# Mutating a minibinder against a B30.2/SPRY domain-containing protein

The binder covered a surface made largely of loops, where exposed aromatic side chains lay among several aspartates. The target was a B30.2/SPRY domain-containing protein from Callorhinchus milii, and the binder was a helical miniprotein of 87 residues.

Target sequence: MRRVISPAPAAMTLDPSTANPYLTLNEELTSAQYSFSPRQRPDSPRRFDFCACVLGSERISSGRHYWEVEVGGQTDWDIGVASADSDCLGWIVMTPENGFYTFGHVEEARVGVYVDHEVGQVSFYSADSGCHLHTLNGCFSGPLLPFYYPSADTTAPPLTLCHH

Starting binder: QSKFRKFSLKEMMKWLRENAKKKFKKILKKYIKEYSKEHYKALESFEGSEDEEIALMINLAFNLAKKLRGKYGSQDAFLEKFMSEVQ

This is the structural model for those sequences.
Amino acid sequence: MRRVISPAPAAMTLDPSTANPYLTLNEELTSAQYSFSPRQRPDSPRRFDFCACVLGSERISSGRHYWEVEVGGQTDWDIGVASADSDCLGWIVMTPENGFYTFGHVEEARVGVYVDHEVGQVSFYSADSGCHLHTLNGCFSGPLLPFYYPSADTTAPPLTLCHH
Amino acid sequence: QSKFRKFSLKEMMKWLRENAKKKFKKILKKYIKEYSKEHYKALESFEGSEDEEIALMINLAFNLAKKLRGKYGSQDAFLEKFMSEVQ
């Protein structure tokens, strides 16, 4: 068993102005689910128009942060962080070089995301067991935003942000 | 690297409408028939404008690329292969 990261999990929310039209968000802004019936939404330069993903509303500019995401029942999900100045339009390659620090498509029910902005570290943990899953390193010169990319399967449960 | 990586959604929709809609749809159906009955049904049952259909096709291609990234190495690798077949 790996040690659980010590900060208490934060209560994160989704930013609906960034959500791809094929994502349905709940009223509480805590869950995202793919749908073939796109929502009519105002144009926004911050809205993903190709990739069916969405950003969190919290800006991470310094310090250590931790939150948990329910990903159970999904097979092709990704979560993590994106640089606040990353491009959200068109064909995006989700790599650290493009400002995306993400991890996914492993068999877990709930995944913890840990960020240490000063160290330049994004780490992923099994929320149930506390085991370390993956770490990405970067040089963060600006704010990061939580990033969520649920399965493109309308029968999958919603990707859900854990609140305590 | 594909020239399409620089395209906005509007530019991609225009290019498909003018140059490759039929071939894009044919190649998309080939892949989704094998890998996603749900996506195949959505495309086959679509009733809407040409622009709405093109937007759906682009969305399906990108979500298929996400689903198949393990098989092809990455989402980008699948999309490059897919678009090379369209051209």

The binder's helix 4 ran across target Y22, Y34, F50 and Y149 and reached target D76 and D78. Helix 3 met target F36 and the A152–T154 loop, helix 1 lay against target F50, and the N-terminal loop and helix 5 flanked target W91.

All structures and outcomes here were computed from models of the interface, and none was measured. Each step mutated the binder and was compared with the working design, the best sequence up to that point.

## 1. S2I+L9I+E38Y

S2I+L9I+E38Y was predicted to bind far worse, with no reliable placement on the target. Binder E38 had hydrogen-bonded to target T154, and binder L9 had rested against target D49 and F50. Tyrosine may have been too bulky beside T154, but no new contacts could be assessed.

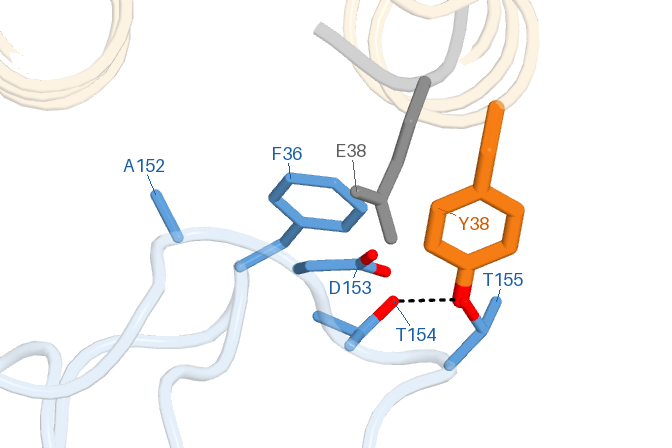
E38Y near target F36, D153 and T154, with the old side chain gray, the new one orange and target residues blue. The close-ups each come from a single predicted structure, whose polar contacts are dashed; the discussion ignores those that don't recur across predictions.

## 2. L56E+N59F+E80F

Computed binding went down with L56E+N59F+E80F. Binder F59 spread over target Y22, Y34, A52 and A152 but gave up the asparagine's hydrogen bond to Y34, which binder E56 now supplied. Binder F80 lost touch with target W91. The binder also shifted, obscuring the cause.

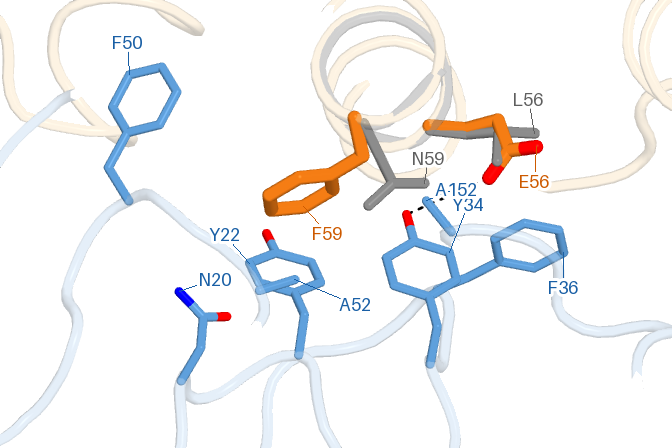
N59F and L56E near target Y22, Y34 and F36, with the old binder laid onto the new pose.

## 3. L56A+F62Y

L56A+F62Y was expected to be a weaker binder. Binder Y62 stayed between target F50 and W91 and added a hydrogen bond to the target's I92 backbone, while binder A56 bonded through its backbone to target Y22. These gains did not explain the decline, although burying a hydroxyl can be costly.

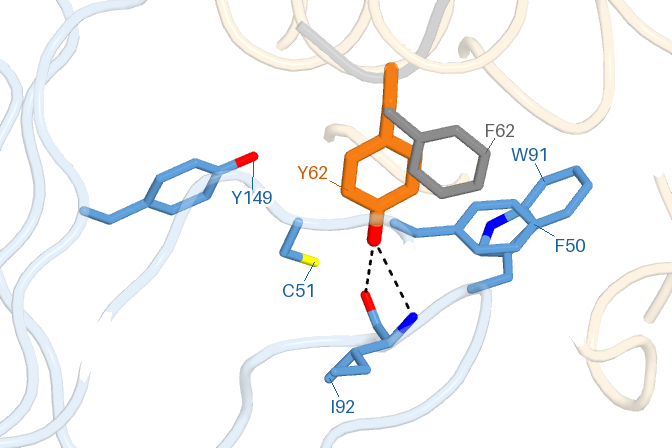
F62Y beside target F50, C51, W91 and I92.

## 4. L56D+R69Q

L56D+R69Q was predicted to be strongly deleterious, and the complex could not be modelled with confidence. Neutral glutamine could not reproduce binder R69's salt bridge to target D78. Both mutations also made the binder more negative, plausibly a poor match for an aspartate-rich surface.

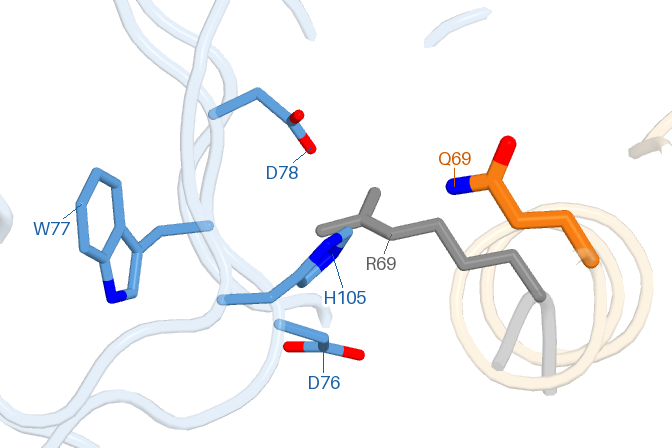
R69Q near target D76, D78 and H105.

## 5. N59E+K67E+E80S

With N59E+K67E+E80S, computed binding fell sharply and no dependable pose emerged. Binder N59 had hydrogen-bonded to target Y34, E80 had leaned on target W91, and K67 had grazed target D76. Reversing the charge near that aspartate may have introduced repulsion.

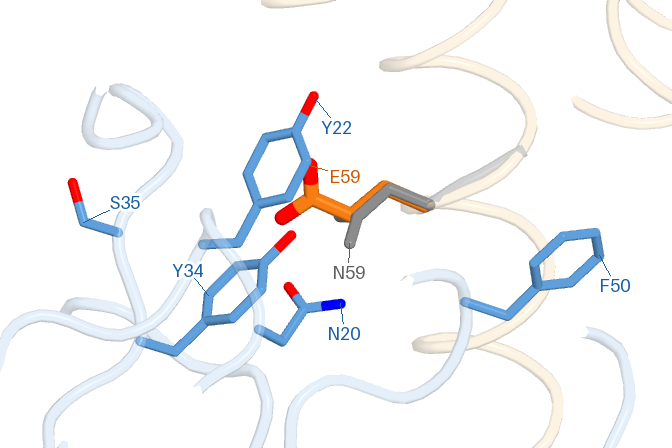
N59E near target Y22, Y34 and F50, with the variant laid onto the earlier design's pose.

## 6. K67R+R69I

K67R+R69I was expected to hurt. Binder R67 formed salt bridges with target D76 and D78, but I69 no longer engaged the target. The binder shifted, and its E38 lost contact with target F36 and the T154 backbone. Relocating the arginine apparently failed to preserve the wider fit.

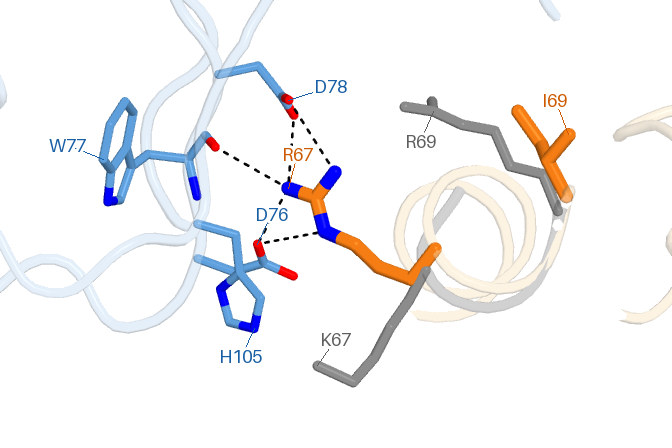
K67R and R69I near target D76, D78 and H105, with the old binder laid onto the new pose.

## 7. S8A+E38V

S8A+E38V was expected to be a much weaker binder, and its position on the target was uncertain. Binder S8 had only brushed target F50. The likelier cause was valine at 38, whose side chain could not replace the glutamate's hydrogen bonds to target T154.

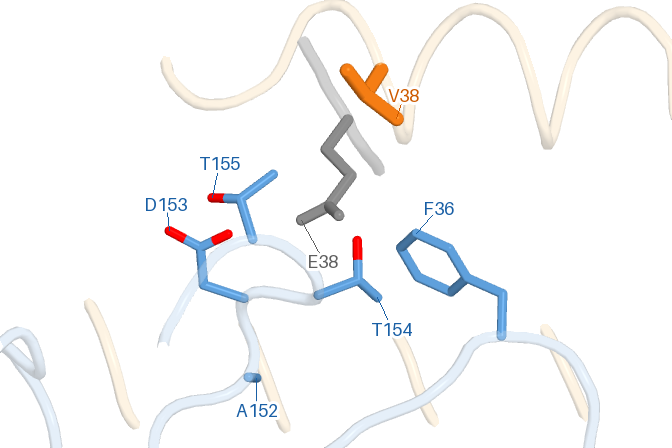
E38V near target F36, D153 and T154, with the variant laid onto the earlier design's pose.

## 8. K3V+R5K+E38K

K3V+R5K+E38K was predicted to bind much worse, again without a trustworthy pose. Binder K3 had made no lasting contact, whereas R5 had lain against target W91. Lysine at 38 might have complemented target D153, but it could not accept hydrogen bonds as glutamate does.

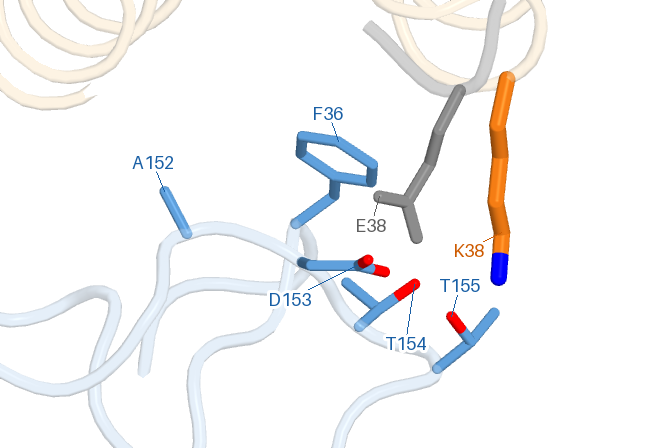
E38K near target F36, D153 and T154, with the variant laid onto the earlier design's pose.

## 9. L9N+L60I+R69M

L9N+L60I+R69M lowered computed binding. Binder N9 kept the leucine's partners and added a hydrogen bond to the target's D49 backbone, but I60 lost contact with target F36. Binder M69 touched target H105 instead of pairing with D78, so a missing salt bridge was again a possible cause.

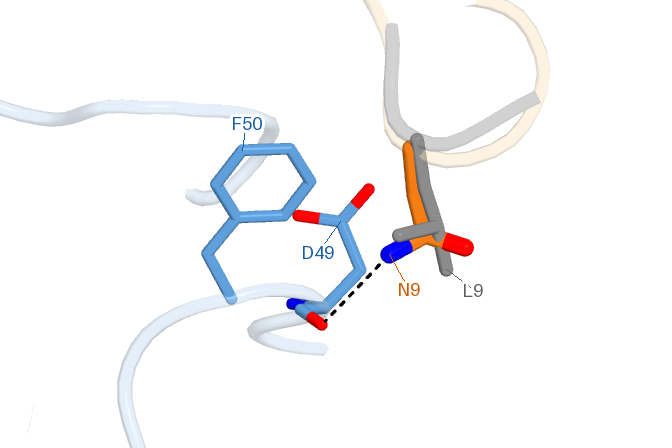
L9N beside target D49 and F50.

## 10. L9M+K66E

L9M+K66E was expected to hurt badly and yielded no credible bound structure. Binder K66 had donated hydrogen bonds to the target backbone at D76, Y149 and P150. Glutamate could not do this and would bring negative charge near target D76 and D78, probably a greater disturbance than the conservative L9M.

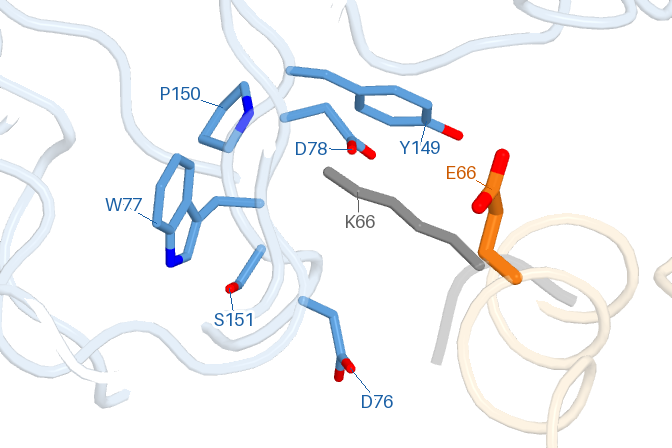
K66E near target D76, D78, Y149 and P150.

## 11. E38Q+L56F+K66F

Computed binding went up greatly with E38Q+L56F+K66F, which became the working design. Binder Q38 kept the hydrogen bonds to target T154 and replaced a like-charge encounter with target D153 by a hydrogen bond. Binder F56 settled against target Y22 and F36 and bonded to Y22 through its backbone, where leucine had scarcely reached.

Binder F66 gave up the lysine's hydrogen bonds and lay against target D78, M94 and Y149. Elsewhere, binder Y35 gained a hydrogen bond to target D76, and binder N59 switched its bond from target Y34 to the F50 backbone. Relieved repulsion and added aromatic contact could both have helped, but no mutation was isolated.

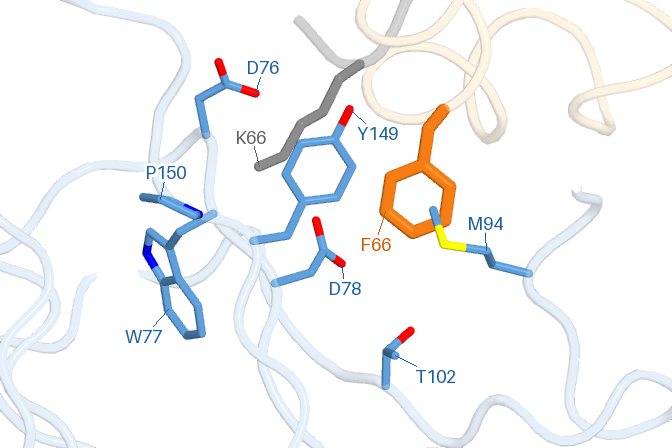
K66F among target D76, D78, M94 and Y149.

## 12. N63P+L79M

N63P+L79M was predicted to be deleterious. Binder P63 still touched target Y149 but lost the asparagine's hydrogen bond to it, while M79 retained the leucine's contact with target W91. Proline may also have strained helix 4.

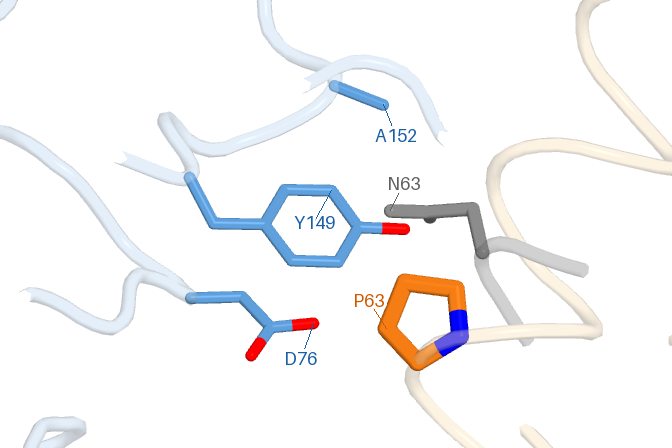
N63P near target D76, Y149 and A152.

## 13. Y35R+Q38L+F66N

Y35R+Q38L+F66N caused a large drop in computed binding. Binder R35 lost the tyrosine's bond to target D76, and L38 lost the glutamine's bonds to target D153 and T154. Binder N66 hydrogen-bonded to target D76 and D78 but no longer reached M94, and binder F62 withdrew from target C51, I92 and M94. The new polar contacts apparently could not offset these losses.

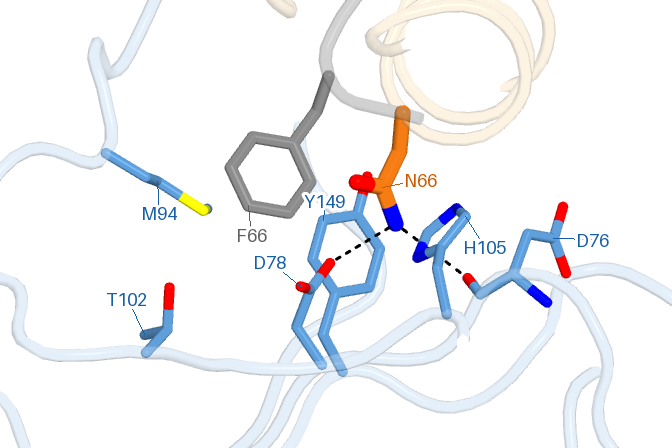
F66N near target D76, D78, M94 and Y149.

## 14. A42M+N59W+L79G

A42M+N59W+L79G was predicted to bind far worse. Binder W59 reached target Y34, A52, Y149 and A152 but forfeited the hydrogen bond to the F50 backbone. Binder M42 extended from target F36 to D153, and G79 lost contact with target W91. The bulkier residues may have displaced their neighbours, since binder M12 left target F50 and binder F56 no longer lay against target Y22.

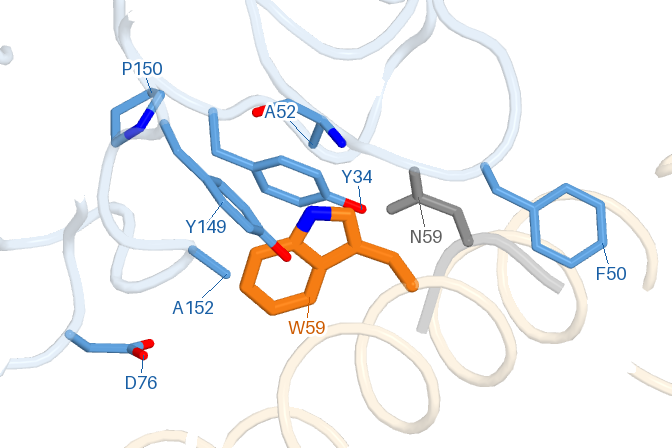
N59W among target Y34, F50, Y149 and A152.

## 15. M12A+Y35L+K67E

M12A+Y35L+K67E was expected to be a far weaker binder. Binder A12 hardly reached target F50, and L35 lost the hydrogen bond to target D76. In the working design, binder K67 had formed salt bridges with target D76 and D78, whereas E67 set a like charge beside D76. Each change could have contributed.

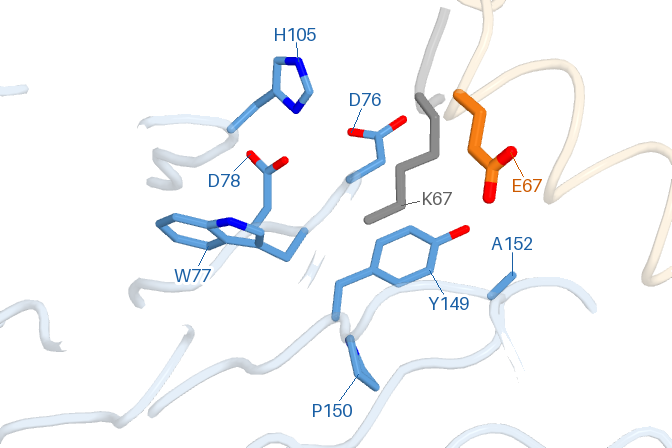
K67E near target D76, D78 and Y149.

## 16. F62I+A65I

Computed binding declined with F62I+A65I. Binder I62 kept target F50, C51 and W91 but fell short of I92 and M94, suggesting that it filled this hydrophobic patch less well than phenylalanine. Binder I65 touched target W91, as alanine had, and gained no new partner.

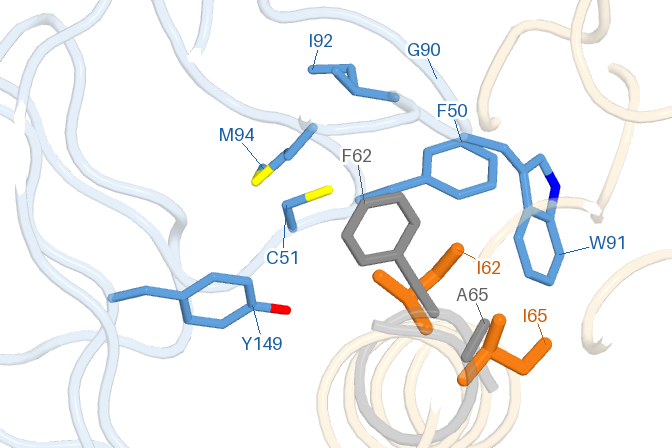
F62I and A65I near target F50, W91, I92 and M94.

## 17. F7M+A65G

F7M+A65G was predicted to be beneficial and was carried into the working design. Binder M7, like the phenylalanine, only skimmed target F50 and G90. Binder G65 gave up contact with target W91, while binder F78 gained it. Removing the methyl group may have made room around the tryptophan, although the mutations were not tested separately.

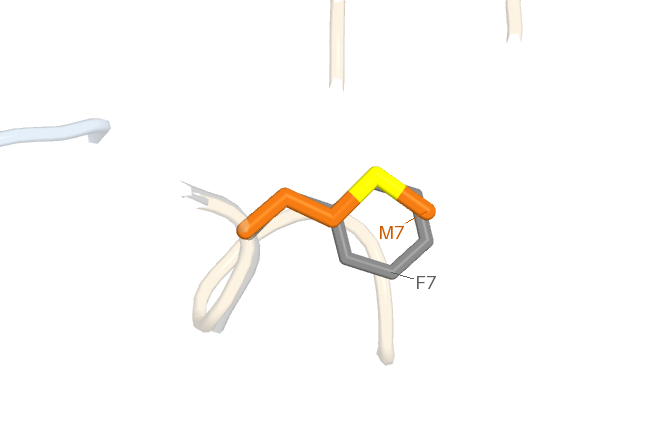
F7M, with no target residue close enough to be drawn.

## 18. R5L+L9E

R5L+L9E was predicted to bind much worse. Binder R5 had lain against target W91 and V93 and hydrogen-bonded to the W91 backbone, whereas L5 made only glancing contact. Binder E9 still touched target F50 but probably repelled target D49. Binder M12 and F78 also lost their contacts with target F50 and W91, respectively.

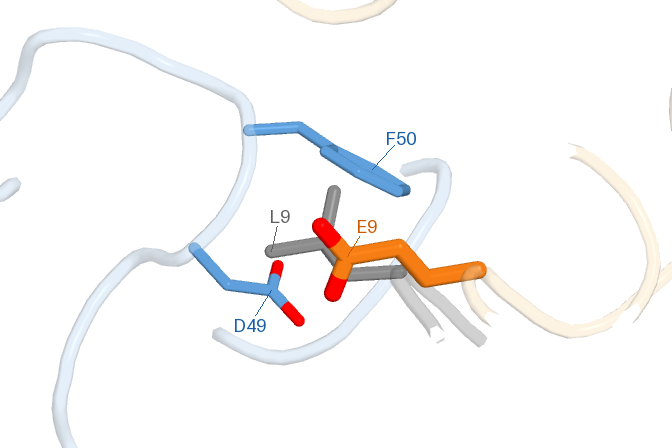
L9E beside target D49 and F50.

## The final design

The best design came from step 17 and carried F7M+E38Q+L56F+A65G+K66F. It had a confidently modelled interface and was predicted to bind far better than the starting sequence.

Final binder: QSKFRKMSLKEMMKWLRENAKKKFKKILKKYIKEYSKQHYKALESFEGSEDEEIAFMINLAFNLGFKLRGKYGSQDAFLEKFMSEVQ

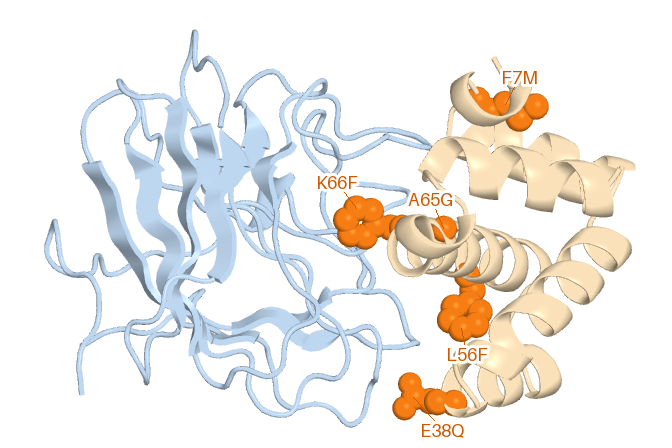
The whole final complex, with the target pale blue, the binder pale orange and side chains that differ from the start as orange spheres.

## What the predictions favor on this target

Because mutations always came in groups, these preferences are inferences. The predictions favored phenylalanines along binder helix 4: F56 against target Y22 and F36, F62 between target F50 and W91, and F66 against target M94 and Y149. Binder L9 and M12 supplied hydrophobic cover for target F50. Binder R5, F78 and L79 surrounded target W91, with minimal bulk preferred at binder position 65.

The favored polar contacts were specific. Binder position 38 suited a neutral amide that could both donate and accept hydrogen bonds at target D153 and T154. Binder N59 bonded to the target's F50 backbone, N63 to target Y149 and Y35 to target D76. Basic residues suited binder positions 67 and 69, beside target D76 and D78, and every variant lacking R69 fared worse.

The predictions disfavored acidic residues at binder positions 9, 56, 59, 66 and 67, large aromatics at 59, and proline at 63. Extra hydrogen bonds or salt bridges did not reliably raise computed binding, particularly when established contacts were lost along with them.